Interviewer: What is the target?

Designer: It is UPF0248 protein HZB03_02475 from a Candidatus Woesearchaeota archaeon, or possibly one domain of it. Every structure and outcome here is predicted, not measured.

Interviewer: The target sequence is: MQPIRELLSKIMWDPNENPELYSIFYLDRIKNKLAEVTFEDIISISENFMLITHDDEQVDIPLHRVREVRCEGKLIWQRPKSEMD

The starting antibody Fv, numbered sequentially along each chain, is: VH: DVQLQESGPSLVKPSQTLSLTCSVTGDIRTSFTLSWIRKFPGNRLEYMGFVKKKGITFYNPSLKSRISITRDTSKNQYYLDLNSVTTEDTATYYCANLVKGYWGQGTLVTVSA VL: DIVLTQSPATLSVTPGNSVSLSCRASQSILKVVHWYQQKSHESPRLLIKYGSGLMSGIPSRFSGSGSGTDFTLSINSVETEDFGMYFCQQGFDAPYTFGGGTKLEIK

In silico complex, binder last:
Amino acid sequence: MQPIRELLSKIMWDPNENPELYSIFYLDRIKNKLAEVTFEDIISISENFMLITHDDEQVDIPLHRVREVRCEGKLIWQRPKSEMD
Amino acid sequence: DVQLQESGPSLVKPSQTLSLTCSVTGDIRTSFTLSWIRKFPGNRLEYMGFVKKKGITFYNPSLKSRISITRDTSKNQYYLDLNSVTTEDTATYYCANLVKGYWGQGTLVTVSA
Amino acid sequence: DIVLTQSPATLSVTPGNSVSLSCRASQSILKVVHWYQQKSHESPRLLIKYGSGLMSGIPSRFSGSGSGTDFTLSINSVETEDFGMYFCQQGFDAPYTFGGGTKLEIK
């Protein structure tokens, strides 16, 4: 399974990819459930974080909290169980 | 196909606000990111920032609070405002969609008294 | 900010020969490098996106390679219309940054 930072960069910039088809799911530690974000909601991605807009607020999400990536609803990336607590 | 064209004044006095418009024509999908880039004398390119169709913005920290990028979705126009300009802001200004590689023709703005 | 260093600053070549242009990043940018050509009084033209992705309408004599910090734009059998400035740009981390350029000129 490729690193999440590499996958996000590929989806965003590879000319053969369409970011509009993808959704990213990260762990919301307060609600203890997955939250969905799309590439349109991403402001920037750094080495270890993605800066997103959520409910008109800017939020810095650690990439290690990303659990799944889906293309048109189909799971295409999932964090290995060995990397979860 | 998508076409971008910059417009605005070619001469701005120091301390004034530089204001440019990018007019976008052609097929615009639900997501679109419009960036501003400038090229200084001597061929140095600087990324200034973007606005998304939804209104989400990013500004280069080097421009701090001097920069504002906005849009009018009903006119399919995007705007750059750069406050308190100096002669060091003299450059050719481009609007672009970096994802698709669409660039306007560029407009030279000279800051001079 | 991520610094992109392009070399050489100027490259003189006889049409028909092949050349390679270098772009080196101050930190890993994975494959998120883009290559532009800019001729005098024209806007930048995107040639290669995401390291090696040839854009539609760009001749196949152009190719990109590399990952991490060292990137190359190759032009096989340079043609007279290829002379001009070439810039690399990173899209890995905002603010995006550009290299200082390589001027490709006739020998």
């Amino acid at each position: 399974m490729q690193p999440i930072r590499e996958l996000l960069s590929k989806i965003m910039w590879d000319p053969n990819e369409n970011p509009e088809l993808y959704s990213i799911f990260y762990l919301d530690r307060i609600k203890n459930k997955l939250a969905e974000v799309t590439f349109e909601d991403i402001i920037s991605i750094s080495e270890n974080f993605m800066l997103i807009t959520h409910d008109d607020e800017q939020v810095d999400i650690p990439l290690h909290r990303v659990r799944e990536v889906r293309c048109e609803g189909k799971l295409i990336w999932q964090r290995p169980k060995s990397e979860m607590d | 196909d998508v076409q971008l064209q910059e417009s605005g004044p070619s001469l701005v006095k120091p301390s004034q606000t530089l204001s440019l418009t990018c007019s976008v024509t052609g097929d615009i999908r639900t997501s679109f990111t419009l960036s501003w880039i400038r090229k200084f004398p001597g061929n140095r390119l600087e990324y200034m920032g973007f606005v998304k169709k939804k209104g989400i913005t990013f500004y280069n920290p080097s421009l701090k609070s001097r920069i504002s990028i906005t849009r009018d979705t009903s006119k399919n126009q995007y705007y750059l405002d750069l406050n308190s300009v100096t002669t060091e802001d003299t450059a050719t200004y481009y609007c672009a969609n970096l994802v698709k590689g669409y660039w306007g023709q560029g407009t030279l703005v000279t800051v001079s008294a | 900010d991520i610094v992109l260093t392009q070399s050489p600053a100027t490259l003189s070549v006889t049409p028909g020969n092949s050349v390679s242009l270098s772009c080196r990043a101050s930190q890993s940018i994975l494959k998120v490098v883009h290559w532009y050509q800019q001729k005098s009084h024209e806007s930048p033209r995107l040639l290669i996106k995401y390291g090696s992705g040839l854009m539609s309408g760009i001749p196949s004599r152009f190719s990109g390679s590399g990952s991490g910090t060292d990137f190359t734009l190759s032009i096989n059998s340079v043609e007279t219309e290829d002379f001009g400035m070439y810039f690399c740009q990173q899209g890995f981390d905002a603010p995006y940054t550009f290299g200082g350029g390589t001027k490709l000129e006739i020998k």

Where is the site?

Designer: It spans a helical stretch carrying R5, S9 and W13, the region around E20, and a run from F39 into a strand at I43 and the loop beyond. Binder residues get a VH or VL label; the rest are the target's. Each mutant is compared with the reference, the best design so far.

Interviewer: VH F50 packs against I43, while VL F92 lies against R5 and hydrogen-bonds to it through its own backbone. Does binding get worse or better with VH F50V and VL F92Q?

Designer: Much worse, most likely. No reliable pose emerges. Losing two aromatic rings may remove too much packing surface, though either substitution could be responsible.

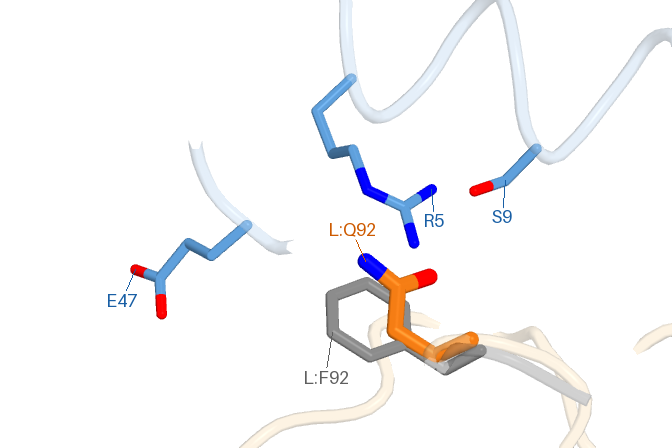
VL F92Q laid onto the reference pose near R5, S9 and E47, with the old side chain gray, the new orange and target residues blue. Only one of the repeated predictions is pictured each time, with dashes for its possible hydrogen bonds; the text follows the consensus of the predictions, so the two can differ.

Interviewer: VL L30 rests on R5 and E6, and VL A94 grazes S44. With VL L30N and A94T, would binding suffer?

Designer: No, it is predicted to hold steady. The asparagine only brushes E6, while the threonine settles against S44, so a loss and a gain may cancel. The reference stays.

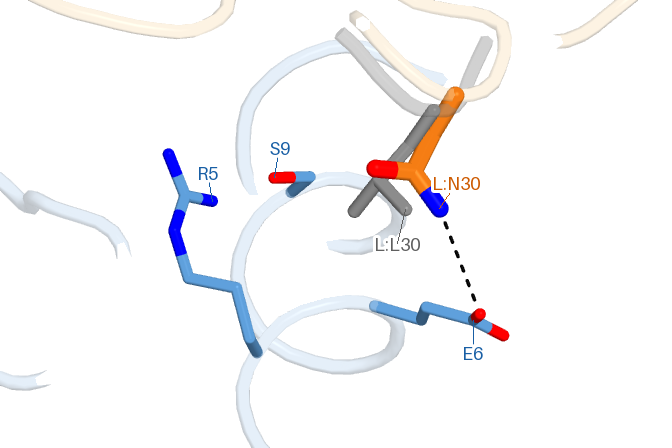
VL L30N with R5, E6 and S9.

Interviewer: VH K52 packs on E40 and hydrogen-bonds to the backbone of F39, E40 and I42. VH L98 touches W13. Would VH K52S and L98N make the binder better?

Designer: Probably not; it looks far worse, with no dependable pose. Serine is presumably too short to reach those backbone groups, and polar asparagine may be a poor partner for tryptophan.

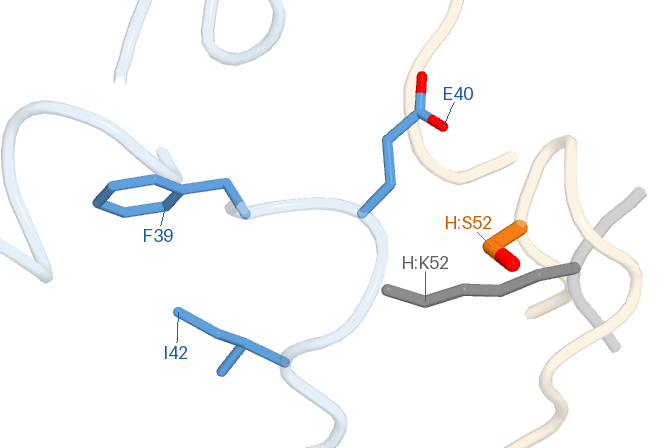
VH K52S with F39, E40 and I42.

Interviewer: VL V32 sits against W13, and VL F92 against R5. Where does the mutant with VL V32L and F92D land relative to the reference?

Designer: Far below it in the predictions. The leucine touches S9 and W13, and the aspartate forms a salt bridge with R5. Despite gains at E40 and T53, VL Y50 loses W13 and D14, and VH S31 loses its hydrogen bond to E20. The charge pair seemingly cannot repay that disturbance.

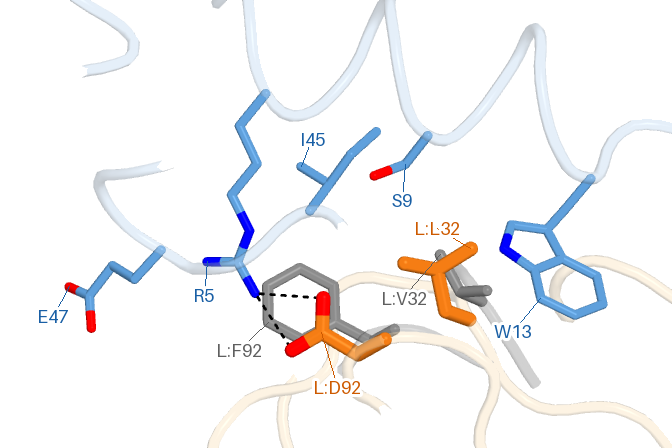
VL F92D and V32L with R5, S9, W13, I45 and E47.

Interviewer: VL D93 touches S46, and VL V32 touches W13. Is binding worse or better with VL V32T and D93Y?

Designer: Better, most likely, so this becomes the reference. Threonine, about valine's size, stays on W13. The tyrosine covers I45 as well as S46, and VH I56 picks up T53. Wider packing or removing an acid near E47 may help, but neither substitution is seen alone.

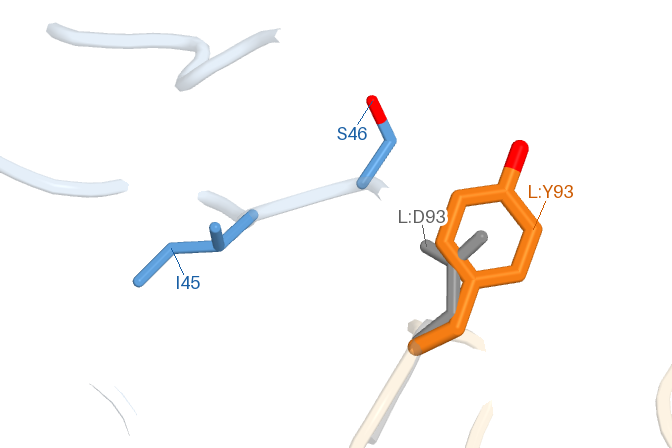
VL D93Y with I45 and S46.

Interviewer: VH K52 holds its three backbone partners, and the backbone of VL G91 hydrogen-bonds to W13. Would binding suffer with VH K52R and VL G91E?

Designer: Yes, it is expected to suffer badly. The arginine keeps E40 and I42 but misses F39. The glutamate keeps the backbone bond and presses on W13, while VH L98 and V99 both lose that residue. A side chain at VL 91 may crowd the tryptophan's pocket.

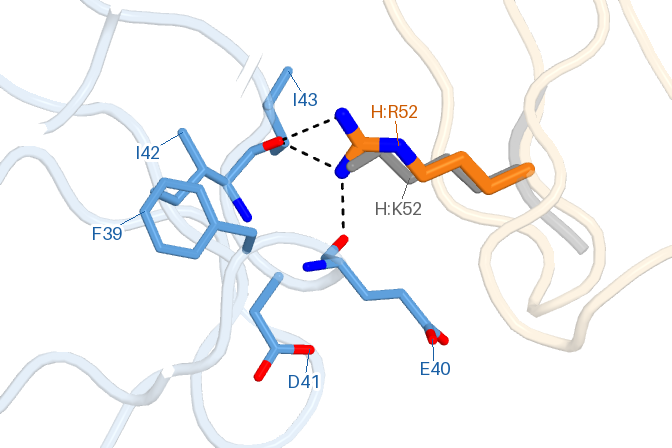
VH K52R with F39, E40, D41, I42 and I43.

Interviewer: VH F58 packs against I43, and VL Y93 against I45 and S46. Would VH F58K and VL Y93E be an improvement?

Designer: Probably not; it looks much worse, and the model finds no convincing pose. Lysine likely covers hydrophobic I43 poorly, and glutamate may be repelled by E47.

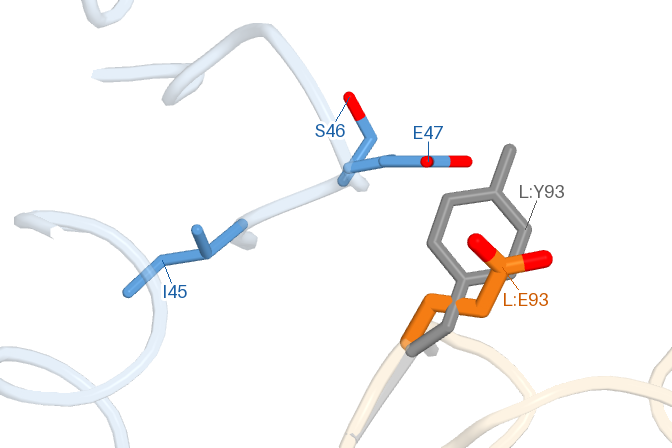
VL Y93E laid onto the reference pose near I45, S46 and E47.

Interviewer: VH R29 has no stable contact with the target, and VH V99 touches W13. Where do VH R29S and V99Y put the design?

Designer: Above the reference, by prediction, and both are carried forward. The serine hardly touches E20, while the tyrosine spans M12 and W13. The broader hydrophobic contact is a plausible cause, though the serine could contribute.

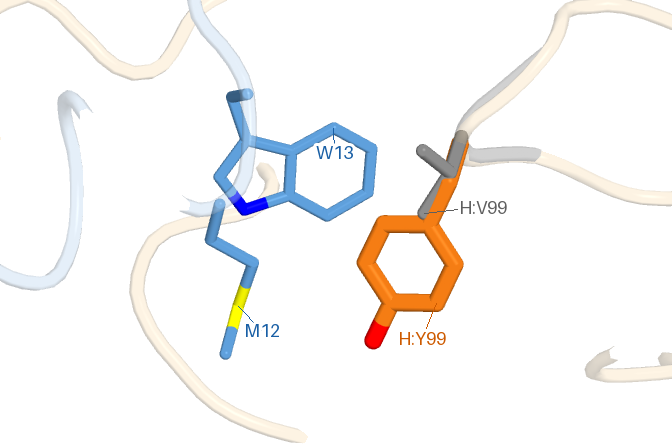
VH V99Y with M12 and W13.

Interviewer: VH K52 bonds to the backbone of F39, E40 and I42, and VL F92 lies on R5. Does binding get worse or better with VH K52N and VL F92D?

Designer: Far worse, most likely. The asparagine keeps only the bond to E40, and the aspartate again pairs with R5. VH T30 gains a hydrogen bond to E20 and VH K53 a salt bridge to E40, but VH L98 leaves W13. New polar contacts appear not to replace the lysine's bonds and the lost packing.

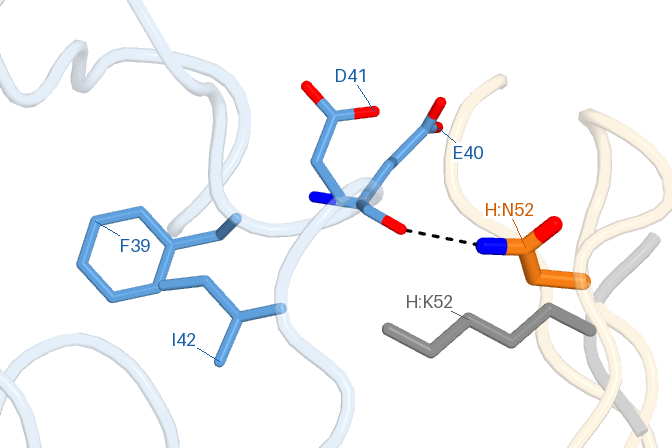
VH K52N with F39, E40, D41 and I42.

Interviewer: VH S31 touches E20 and hydrogen-bonds to it, and VL F92 meets R5. If VH S31K and VL F92W were made, would binding suffer?

Designer: No, it should hold steady in the model, and the reference is unchanged. The lysine touches E20 and E40 without that hydrogen bond. The tryptophan keeps both R5 contacts and adds S9, while VL L30 loses R5 and VL Y50 loses S9. The larger ring seems mainly to take over its neighbors' contacts.

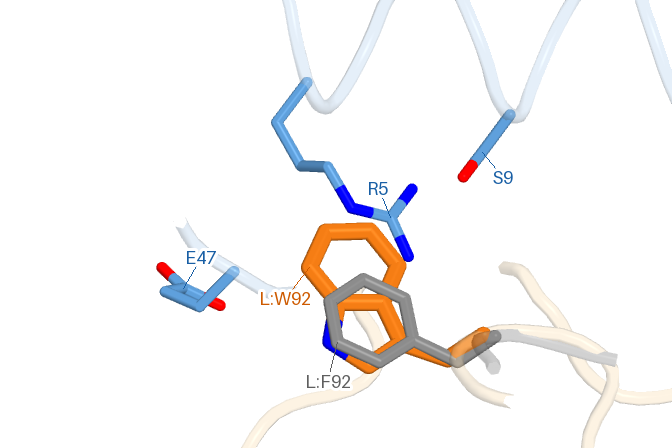
VL F92W with R5, S9 and E47.

Interviewer: VH K54 packs on E40 and forms a salt bridge with D41, while VL Y96 touches W13. Would VH K54S and VL Y96G make the binder better?

Designer: Probably not; it looks far worse. The pose changes, and neither new residue keeps a steady contact. Giving up a charge pair and a ring together may loosen two parts of the site at once.

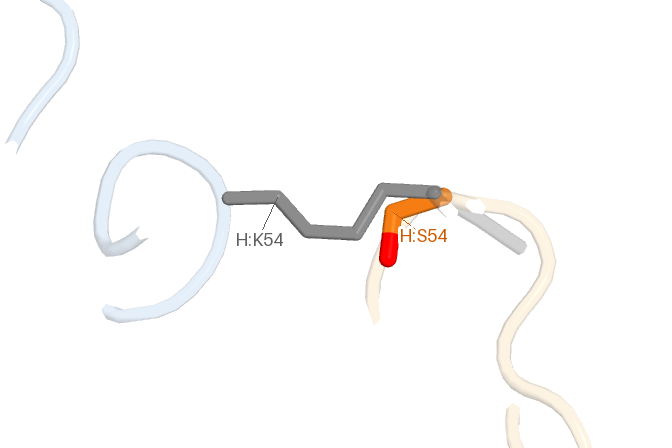
VH K54S, with the reference laid onto the mutant's pose and no target residue near enough to draw.

Interviewer: VL H34 and Y96 both flank W13. Where does the mutant with VL H34L and Y96V land?

Designer: On par in the predictions, so the reference stands. The leucine keeps W13, but the valine has no lasting contact. VL Y93 gains packing and a hydrogen bond with E47, and VL F92 gains S9, while VL L30 loses R5 and VL Y50 loses S9. The ring at VL 96 appears dispensable in this combination.

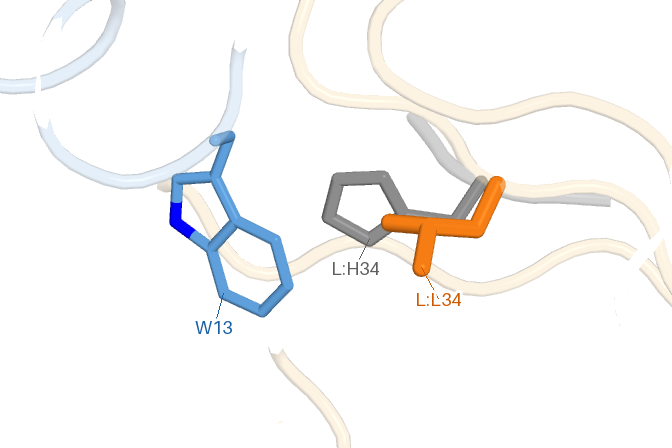
VL H34L with W13.

Interviewer: VL G91 bonds to W13 through its backbone, and VL Y96 packs on it. Is binding worse or better with VL G91R and Y96F?

Designer: Much worse, most likely, with no trustworthy pose. Phenylalanine removes only a hydroxyl, so I suspect the bulky arginine, though this pair cannot prove it.

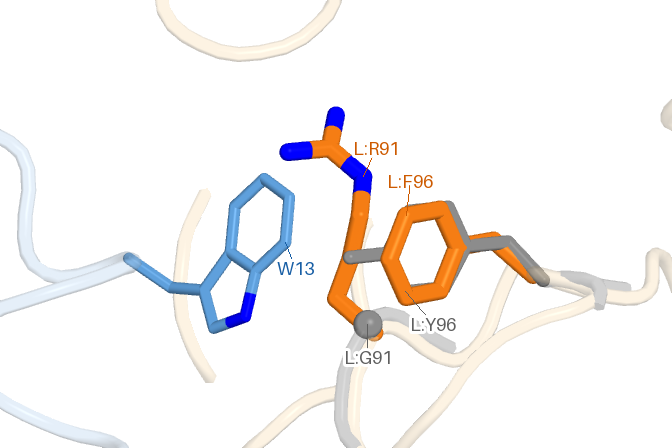
VL G91R and Y96F with W13.

Interviewer: VL F92 meets R5, and in the current reference VL Y93 packs only on S46. Would binding suffer with VL F92Y and Y93S?

Designer: No, binding is predicted to improve, making this the new reference. The tyrosine preserves both R5 contacts, and the serine hydrogen-bonds to the backbone of I45. That bond may be worth more than the packing it replaces, although the two substitutions cannot be separated.

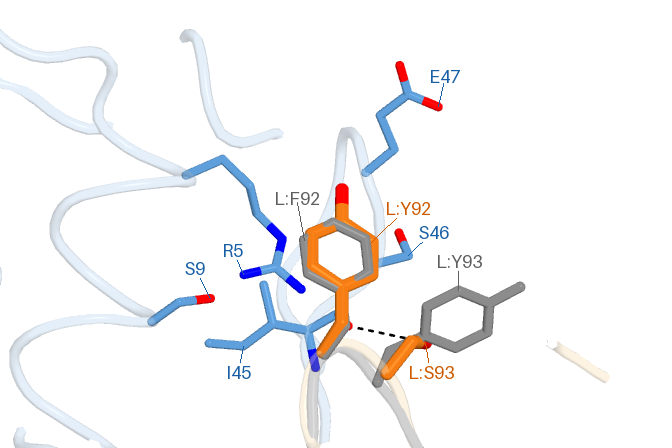
VL F92Y and Y93S with R5, S9, I45, S46 and E47.

Interviewer: VH F58 rests on I43, and the backbone of VL G91 bonds to W13. Would VH F58I and VL G91A make the binder better?

Designer: Probably not; it looks far worse. The isoleucine still touches I43, and the alanine keeps the bond and packs on W13. However, VH K52 loses F39 and E40, even as VH T30 and K54 gain polar contacts with E40. Either substitution might nudge the binder out of register.

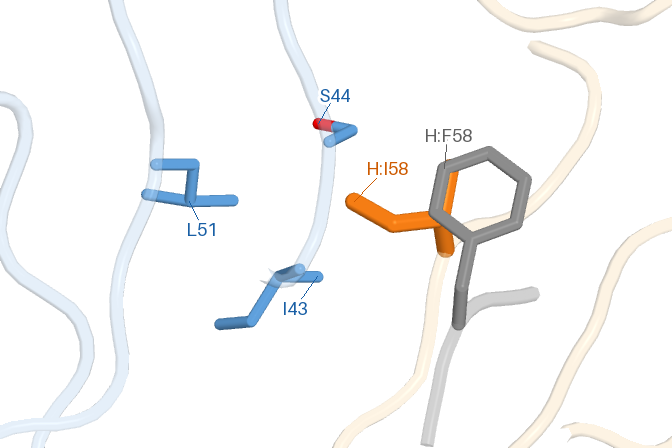
VH F58I with I43, S44 and L51.

Interviewer: Which design is best overall?

Designer: The one carrying VH R29S and V99Y with VL V32T, F92Y and D93S. It is predicted to be far better than the start, with a confidently modelled interface.

Its sequence is: VH: DVQLQESGPSLVKPSQTLSLTCSVTGDISTSFTLSWIRKFPGNRLEYMGFVKKKGITFYNPSLKSRISITRDTSKNQYYLDLNSVTTEDTATYYCANLYKGYWGQGTLVTVSA VL: DIVLTQSPATLSVTPGNSVSLSCRASQSILKTVHWYQQKSHESPRLLIKYGSGLMSGIPSRFSGSGSGTDFTLSINSVETEDFGMYFCQQGYSAPYTFGGGTKLEIK

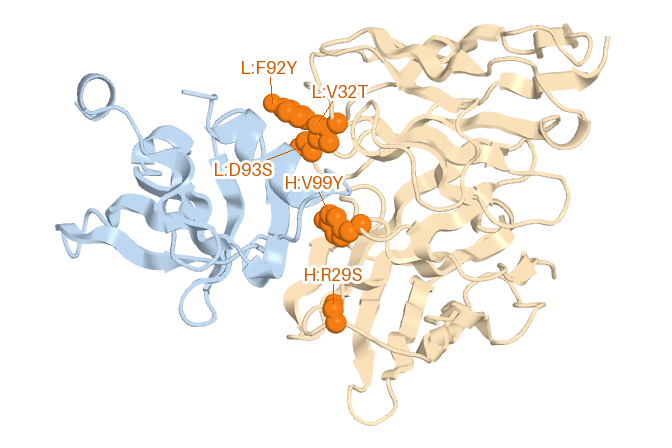
The final complex, target pale blue and binder pale orange, with side chains that differ from the start as orange spheres.

Interviewer: What does this target want from a binder?

Designer: The predictions favor enclosing W13 with VH L98 and Y99 and VL T32, H34 and Y50, with the VH tyrosine also reaching M12. They favor lysines at VH 52 and 54 for the backbone around E40 and the charge of D41, and phenylalanines at VH 50 and 58 over I43. VL 92 suits an aromatic ring against R5, and VL 93 a serine that bonds to I45. VL 30, 34 and 96 and VH 31 show some tolerance.

Substitutions always come in pairs here, so blame is inferred. Still, the predictions argue against any side chain at VL 91, against replacing VH K52, even with arginine, and against trading the ring at VL 92 for a salt bridge.